# Editing a nanobody against a Methanobrevibacter protein adenylyltransferase

The target is a protein adenylyltransferase from Methanobrevibacter.

Target sequence: MIQVSPDEMEIIINIIQKHAKNCKVLIFGSRLKGNNKKFSDLDLAFICNEGLGLKRRINLDIKFEESDLPYKVDVVDYNEASKEFKKIIDEKNKKIWDNSG

Starting nanobody, numbered sequentially: QVQLVESGGALVQPGGSLRLSCAASGFKGEIYLVRWYRQAPGKEREWVAGMIVVLDMTSYEDSVKGRFTISRDDARNTVYLQMNSLKPEDTAVYYCNVLQPDDYWGQGTQVTVSS

In silico complex, binder last:
Amino acid sequence: MIQVSPDEMEIIINIIQKHAKNCKVLIFGSRLKGNNKKFSDLDLAFICNEGLGLKRRINLDIKFEESDLPYKVDVVDYNEASKEFKKIIDEKNKKIWDNSG
Amino acid sequence: QVQLVESGGALVQPGGSLRLSCAASGFKGEIYLVRWYRQAPGKEREWVAGMIVVLDMTSYEDSVKGRFTISRDDARNTVYLQMNSLKPEDTAVYYCNVLQPDDYWGQGTQVTVSS
């Protein structure tokens, strides 16, 4: 079970819809595994055509920080991730959004 | 194009049950959120229930918890709201809302709970 409440997930999905609509978005990391601590970040990987890009990454960071979410959201541009980090993401994730085409 | 058509609203006595349907057509790809809202006369539209489709996560407004159940039939592309133990306070126009990736709204279906 994902360690994100339904109300929190609605906030996350609405931010994605407004600011990264044409991407695929995956949850990975500790909150997917169900062993997170209450201080753990939520890890989101963004897979977009031509990459997420710096402008959208900064805007997403701002929108998540301004939101009512009770934790920090780590925004990862998948296209910029190392081969090793991509492997970590690819091994265990849950898709929450896919409007990438 | 994209259409949402609600049905199932009716006049029912207190304690009764209704199942609302929201038939969705013309959508391409995954539906992300499905929601039910209601609006009673003289009040603002209020959220009733929601489903985060890809995660099968559901949530409910406190006054309907245990009485209402949101569900979805993927094969028919239809969203349901099963309403049990209906009360006069549930009287409202009920609206279906779908996010994919834009918001789409139905026109609403009237539910009246009255003796």
């Amino acid at each position: 079970m994902i360690q994100v409440s339904p109300d929190e997930m609605e906030i996350i999905i609405n931010i994605i819809q407004k600011h990264a609509k044409n991407c695929k978005v995956l949850i990975f990391g500790s909150r997917l595994k169900g062993n997170n601590k209450k201080f753990s970040d939520l890890d989101l990987a963004f897979i977009c055509n031509e990459g997420l890009g710096l402008k959208r990454r900064i805007n997403l960071d701002i929108k998540f920080e301004e939101s009512d979410l009770p934790y920090k959201v780590d925004v990862v541009d998948y296209n910029e991730a190392s081969k090793e980090f991509k492997k970590i993401i690819d091994e265990k994730n849950k898709k929450i959004w896919d409007n990438s085409g | 194009q994209v259409q949402l058509v609600e049905s199932g609203g009716a006049l029912v006595q207190p304690g009764g049950s209704l199942r609302l349907s929201c038939a969705a057509s013309g959508f391409k790809g995954e539906i992300y959120l499905v929601r039910w809202y209601r609006q009673a006369p003289g009040k603002e539209r209020e959220w009733v229930a929601g489903m985060i489709v890809v995660l099968d996560m559901t949530s409910y407004e406190d006054s309907v918890k245990g009485r209402f159940t949101i569900s979805r039939d993927d094969a028919r592309n239809t969203v349901y709201l099963q309403m049990n133990s209906l009360k006069p306070e549930d009287t409202a126009v009920y609206y279906c809302n779908v996010l994919q990736p834009d918001d789409y709204w139905g026109q609403g279906t009237q539910v009246t709970v009255s003796s």

All structures and binding effects described here are computed, and none is measured.

## Round 1

What does the binder edit pair Leu55→Phe + Asp56→Gly do?

In CDR2, Leu55 rests against target Ile2, Met9, Lys94 and Ile96, while Asp56 has no stable contact. Predicted binding is weaker. No reliable pose emerges, though glycine may loosen the loop.

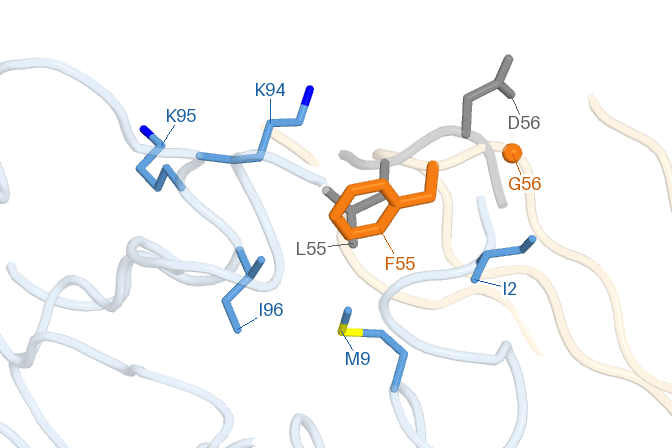
Leu55→Phe + Asp56→Gly (old side chains gray, new orange) near target Ile2, Met9 and Ile96 (blue). These views use one predicted model apiece and draw its polar contacts as dashes; only those that persist from model to model count as bonds in the text.

## Round 2

How does Tyr32→Gln + Leu33→Met + Leu99→Tyr + Pro101→Gln fare?

Tyr32 touches target Trp97 and Asp98, Leu33 meets Glu10 and Ile13, and Leu99 meets Gln17. Pro101 contacts target Gln17, Lys21, Trp97 and Asn99. Predicted affinity decreases sharply. The binder's placement is uncertain, but losing two rings beside Trp97 could cost packing.

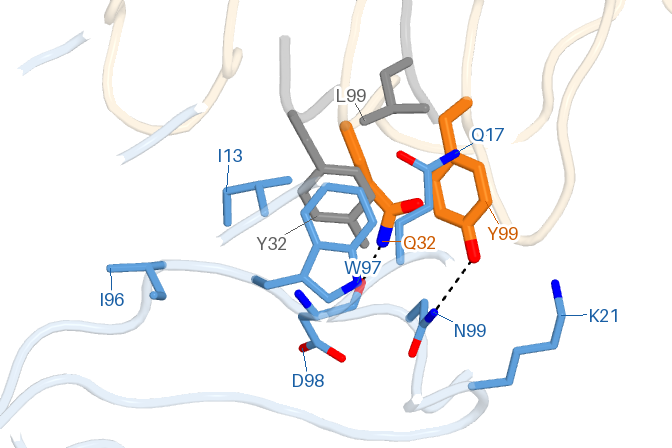
Tyr32→Gln + Leu99→Tyr near target Gln17, Trp97 and Asp98.

## Round 3

What about Leu33→Asn + Leu99→Val + Pro101→His + Asp102→Asn?

Leu33, Leu99 and Pro101 cover the target's Glu10–Gln17 helical stretch, and Asp102 forms a salt bridge with its Lys21. The set is expected to hurt badly. The new contacts are unresolved, but lost nonpolar surface and charge may both contribute.

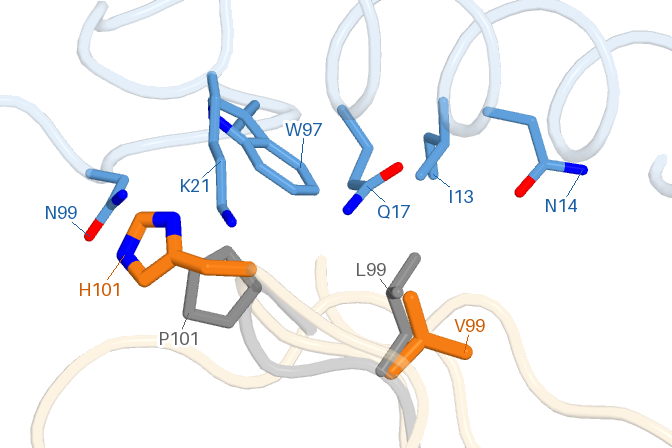
Pro101→His + Leu99→Val, overlaid on the earlier pose, near target Gln17, Lys21 and Trp97.

## Round 4

What follows from Gly29→Lys + Val54→Gln?

Gly29 has no lasting partner, and Val54 leans on target Ile96. The pair is predicted to be deleterious. There is no dependable pose to explain why.

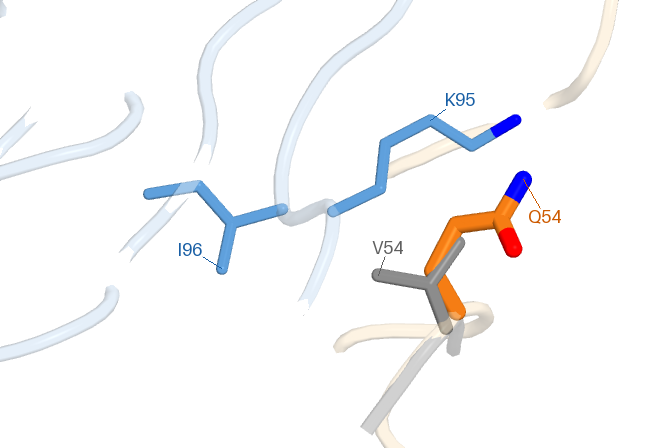
Val54→Gln beside target Lys95 and Ile96.

## Round 5

How does Ile52→Val + Asp103→Glu compare with the starting design?

Ile52 in CDR2 touches target Pro6, Met9 and Ile13, while Asp103 has no regular contact. Predicted affinity increases, making this the running best. Val52 keeps only Met9, and Glu103 gains no partner. A smaller side chain may fit the helix more comfortably, but the contacts do not explain the gain.

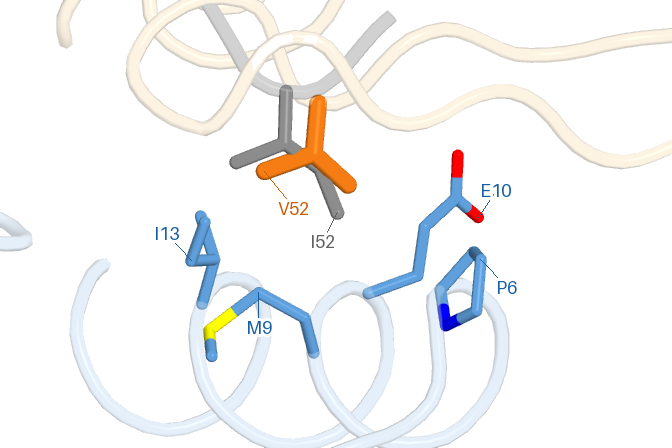
Ile52→Val facing target Pro6, Met9 and Ile13.

## Round 6

What happens with Leu33→Phe + Val52→Thr?

Leu33 in CDR1 lies against target Glu10 and Ile13, and Val52 against Met9. Predicted binding is much weaker, with no clear pose. Phenylalanine may crowd the helix, and threonine brings a hydroxyl to a nonpolar contact.

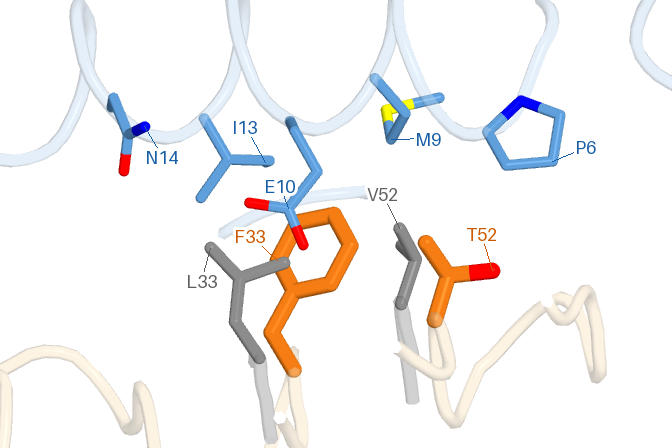
Leu33→Phe + Val52→Thr near target Met9, Glu10 and Ile13.

## Round 7

Where does Tyr32→Trp + Arg35→Lys + Met57→Leu + Leu99→Phe lead?

Arg35 pairs with target Glu10 and hydrogen-bonds to Asn14. Tyr32 meets target Trp97 and Asp98, Met57 meets Ser5 and Pro6, and Leu99 meets Gln17. The edits are predicted to be strongly deleterious, and the pose is unresolved. Each keeps its broad chemical character, suggesting that shape matters too.

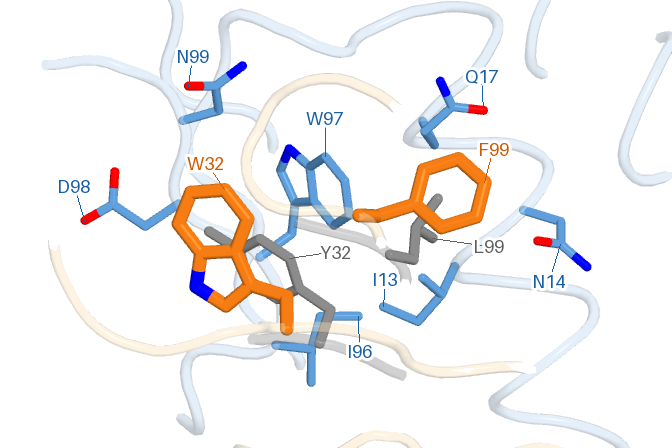
Tyr32→Trp + Leu99→Phe near target Gln17 and Trp97.

## Round 8

What comes of Val54→Gln + Leu55→Phe + Leu99→Ile + Gln100→Ser?

Val54 and Leu55 share target Ile96, Leu99 touches Gln17, and Gln100 has no stable partner. Predicted binding is much stronger, and all four edits enter the running best.

Gln54 hydrogen-bonds to the backbone of target Lys95. Phe55 keeps leucine's four partners, perhaps filling that patch better, and Ile99 reaches target Trp97 as well as Gln17. Ser100 stays unengaged. Binder Trp47 gains a hydrogen bond to target Glu10, and Met57 trades target Ser5 for Met9. Gln54 and Phe55 both appeared in earlier losing pairs, so the accompanying edits seem to matter.

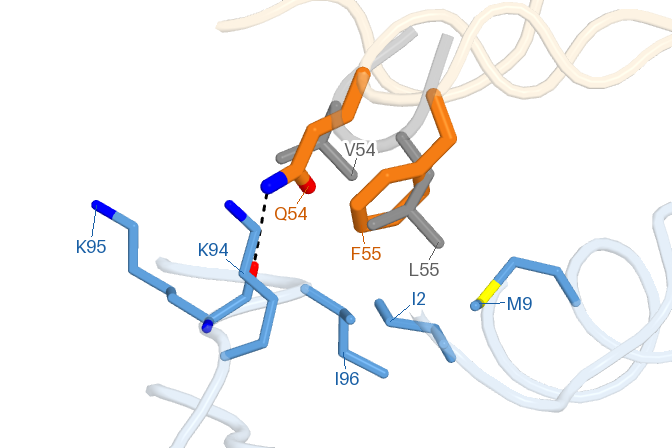
Leu55→Phe + Val54→Gln near target Met9, Lys95 and Ile96.

## Round 9

What does Arg35→Thr + Val52→His + Gln54→Leu + Ile99→Met do?

Arg35 bonds to target Glu10 and Asn14, and Gln54 to Lys95. Val52 touches target Met9, and Ile99 touches Gln17 and Trp97. Predicted affinity decreases steeply. No trustworthy pose remains, plausibly because a salt bridge and hydrogen bonds go together.

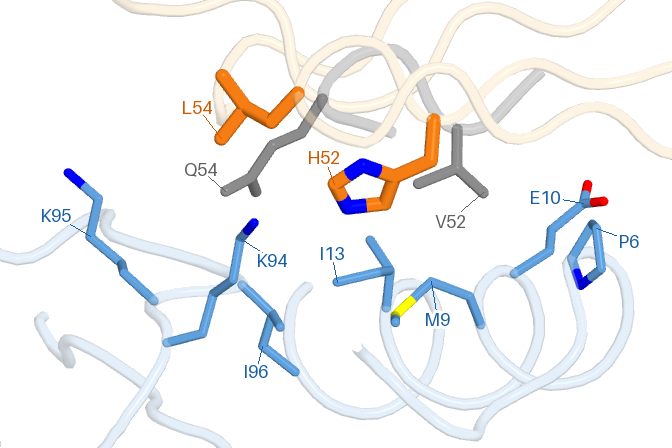
Val52→His + Gln54→Leu near target Met9 and Lys95.

## Round 10

How does Arg35→Met + Thr58→Trp + Pro101→Leu + Asp102→Gln turn out?

Arg35 and Asp102 pair with target Glu10 and Lys21, Thr58 grazes Pro6, and Pro101 nestles against Trp97. The set is expected to hurt greatly. Its pose is uncertain, and removing both salt bridges is one likely cause.

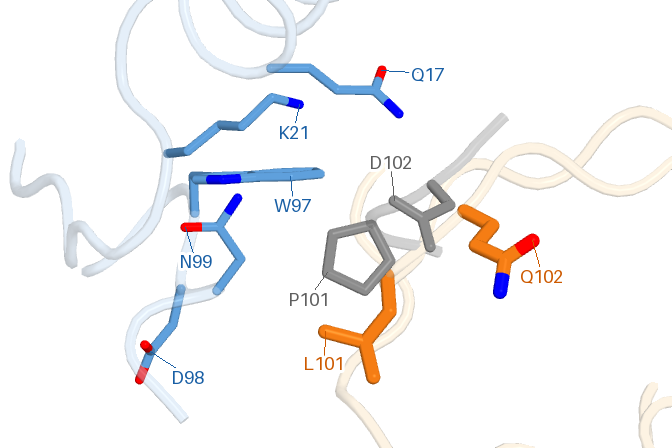
Pro101→Leu + Asp102→Gln near target Lys21 and Trp97.

## Round 11

What about Arg35→Tyr + Pro101→Ser?

Arg35 holds target Glu10 and Asn14. Pro101 bonds through its backbone to target Gln17 and fits against Lys21, Trp97 and Asn99. Predicted binding is far weaker. Tyr35 retains both partners but cannot form the salt bridge, and Ser101 only skims proline's site. Binder Trp47, Gln54 and Ser59 each lose a hydrogen bond, suggesting a wider disturbance.

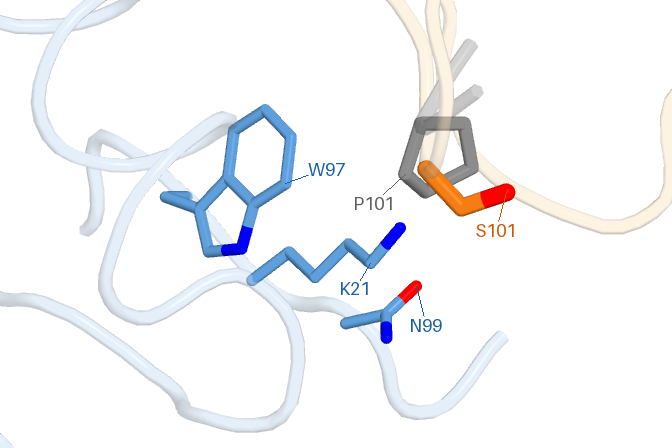
Pro101→Ser beside target Lys21, Trp97 and Asn99.

## Round 12

What follows from Tyr32→Trp + Thr58→Leu + Ser59→Ala + Asp102→Asn?

Tyr32 hydrogen-bonds to the backbone of target Asp98, and Ser59 to Asp7 and Glu10. Thr58 brushes target Pro6, and Asp102 pairs with Lys21. Predicted affinity decreases greatly.

Trp32 and Ala59 pack against the target without those hydrogen bonds, Leu58 remains marginal, and Asn102 replaces the salt bridge with a hydrogen bond. Extra packing apparently cannot repay the polar losses.

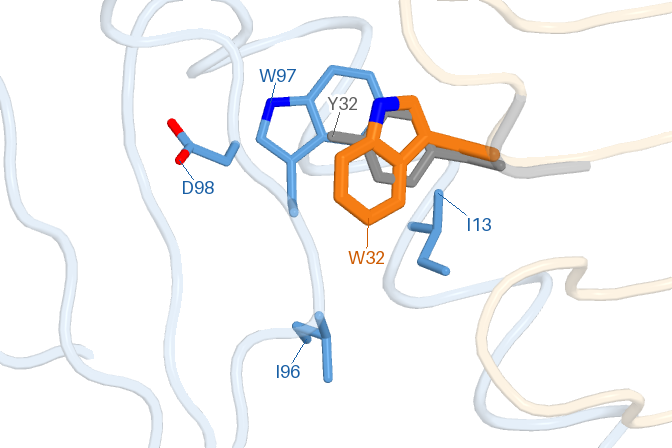
Tyr32→Trp against target Ile96, Trp97 and Asp98.

## Round 13

How does Gln54→Val + Asp56→Gly fare?

Gln54 bonds to the backbone of target Lys95, while Asp56 has no consistent partner. The pair is predicted to be highly deleterious. Val54 merely grazes target Lys94 and Lys95, although binder Glu30 gains a salt bridge to Lys95. The lost hydrogen bond, a floppier loop at Gly56, or both could be responsible.

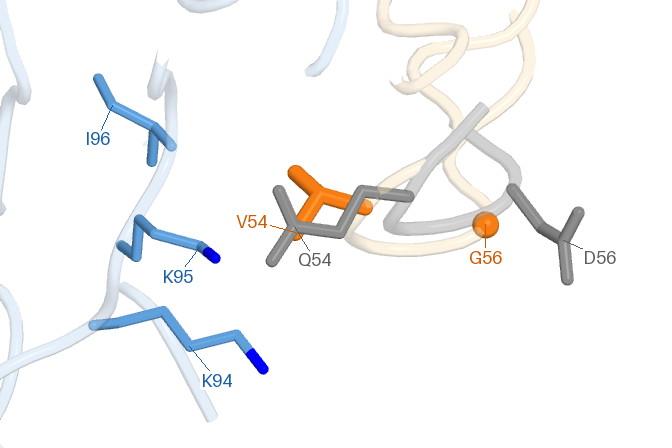
Gln54→Val + Asp56→Gly near target Lys94, Lys95 and Ile96.

## Round 14

What happens with Val52→Asn + Ile99→Ala?

Val52 sits on target Met9, and Ile99 on Gln17 and Trp97. The edits are expected to hurt severely. Both replacements make only glancing contact. New interactions, including a salt bridge from binder Lys65 to target Asp7, seem unable to offset the lost packing.

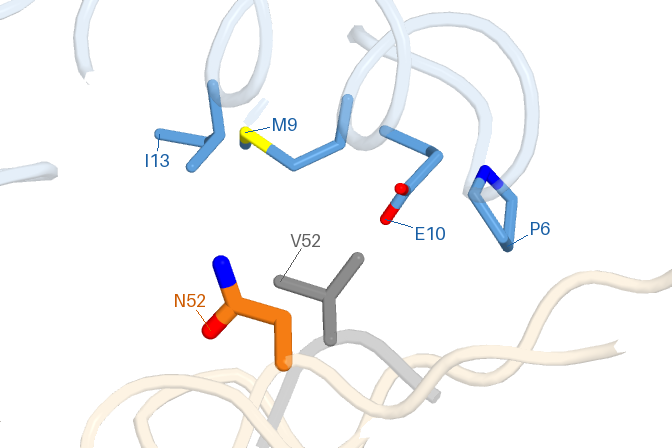
Val52→Asn facing target Met9 and Ile13.

## Round 15

What comes of Gly29→Lys + Gly50→Ser?

Gly29 has no stable contact, and Gly50 just brushes target Glu10. The pair is predicted to be beneficial and joins the running best. Lys29 hydrogen-bonds to target Asn99, and Ser50 to Glu10. These bonds may outweigh those that binder Trp47 and Ser59 lose with Glu10.

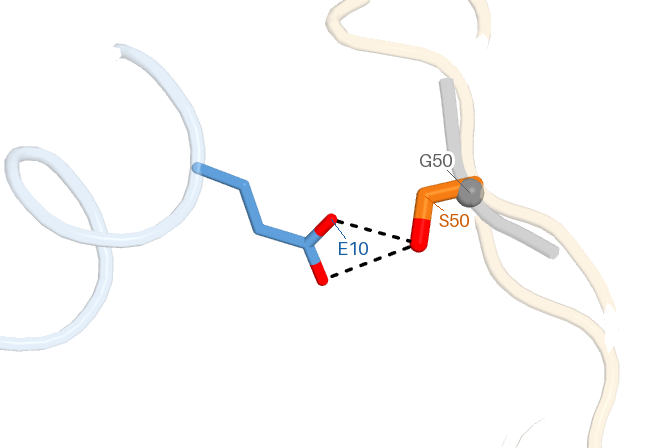
Gly50→Ser beside target Glu10.

## Round 16

Where does Tyr32→Lys + Met57→Leu lead?

Tyr32 lies against target Trp97 and bonds to Asp98, while Met57 covers Pro6 and Met9. Predicted binding is much weaker, with no reliable pose. Lysine probably cannot replace the aromatic ring, and branched leucine may fit less well than flexible methionine.

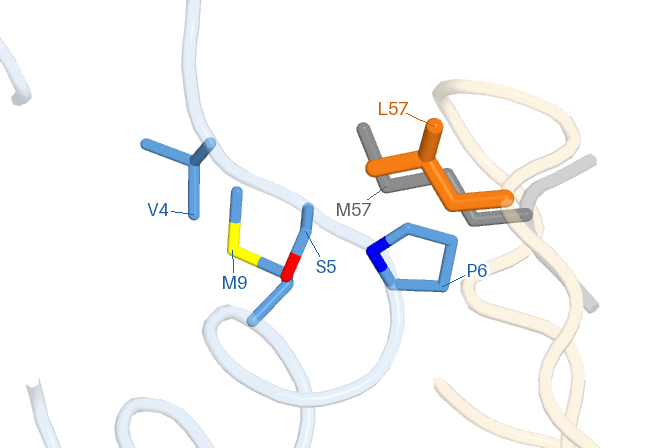
Met57→Leu near target Pro6 and Met9.

## What does this target want from a binder?

The best design comes from round 15, with predicted binding far stronger than at the start. It carries Gly29→Lys + Gly50→Ser + Ile52→Val + Val54→Gln + Leu55→Phe + Leu99→Ile + Gln100→Ser + Asp103→Glu.

Final sequence: QVQLVESGGALVQPGGSLRLSCAASGFKKEIYLVRWYRQAPGKEREWVASMVVQFDMTSYEDSVKGRFTISRDDARNTVYLQMNSLKPEDTAVYYCNVISPDEYWGQGTQVTVSS

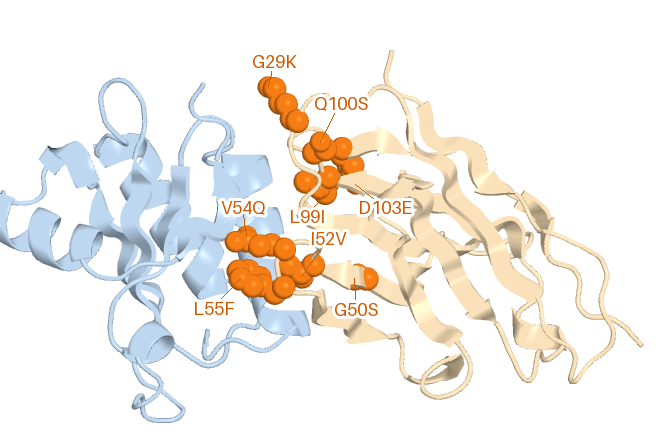
The final complex, with the target pale blue, the binder pale orange and changed side chains as orange spheres.

Edits always come in groups, so individual preferences are inferred. Along the target's helix, the predictions favor nonpolar Leu33, Val52 and Met57, with Arg35 and Ser50 engaging target Glu10, and Ser59 bonding to target Asp7.

Around the target's strand, they favor aromatic Tyr32 and Phe55, compact Ile99 and Pro101 against target Trp97, and hydrogen bonds from Tyr32, Gln54 and Lys29. Acidic Asp102 complements target Lys21.

The predictions argue against giving up either salt bridge, replacing Tyr32, Leu33 or Pro101, making binder position 52 polar, or putting glycine at 56.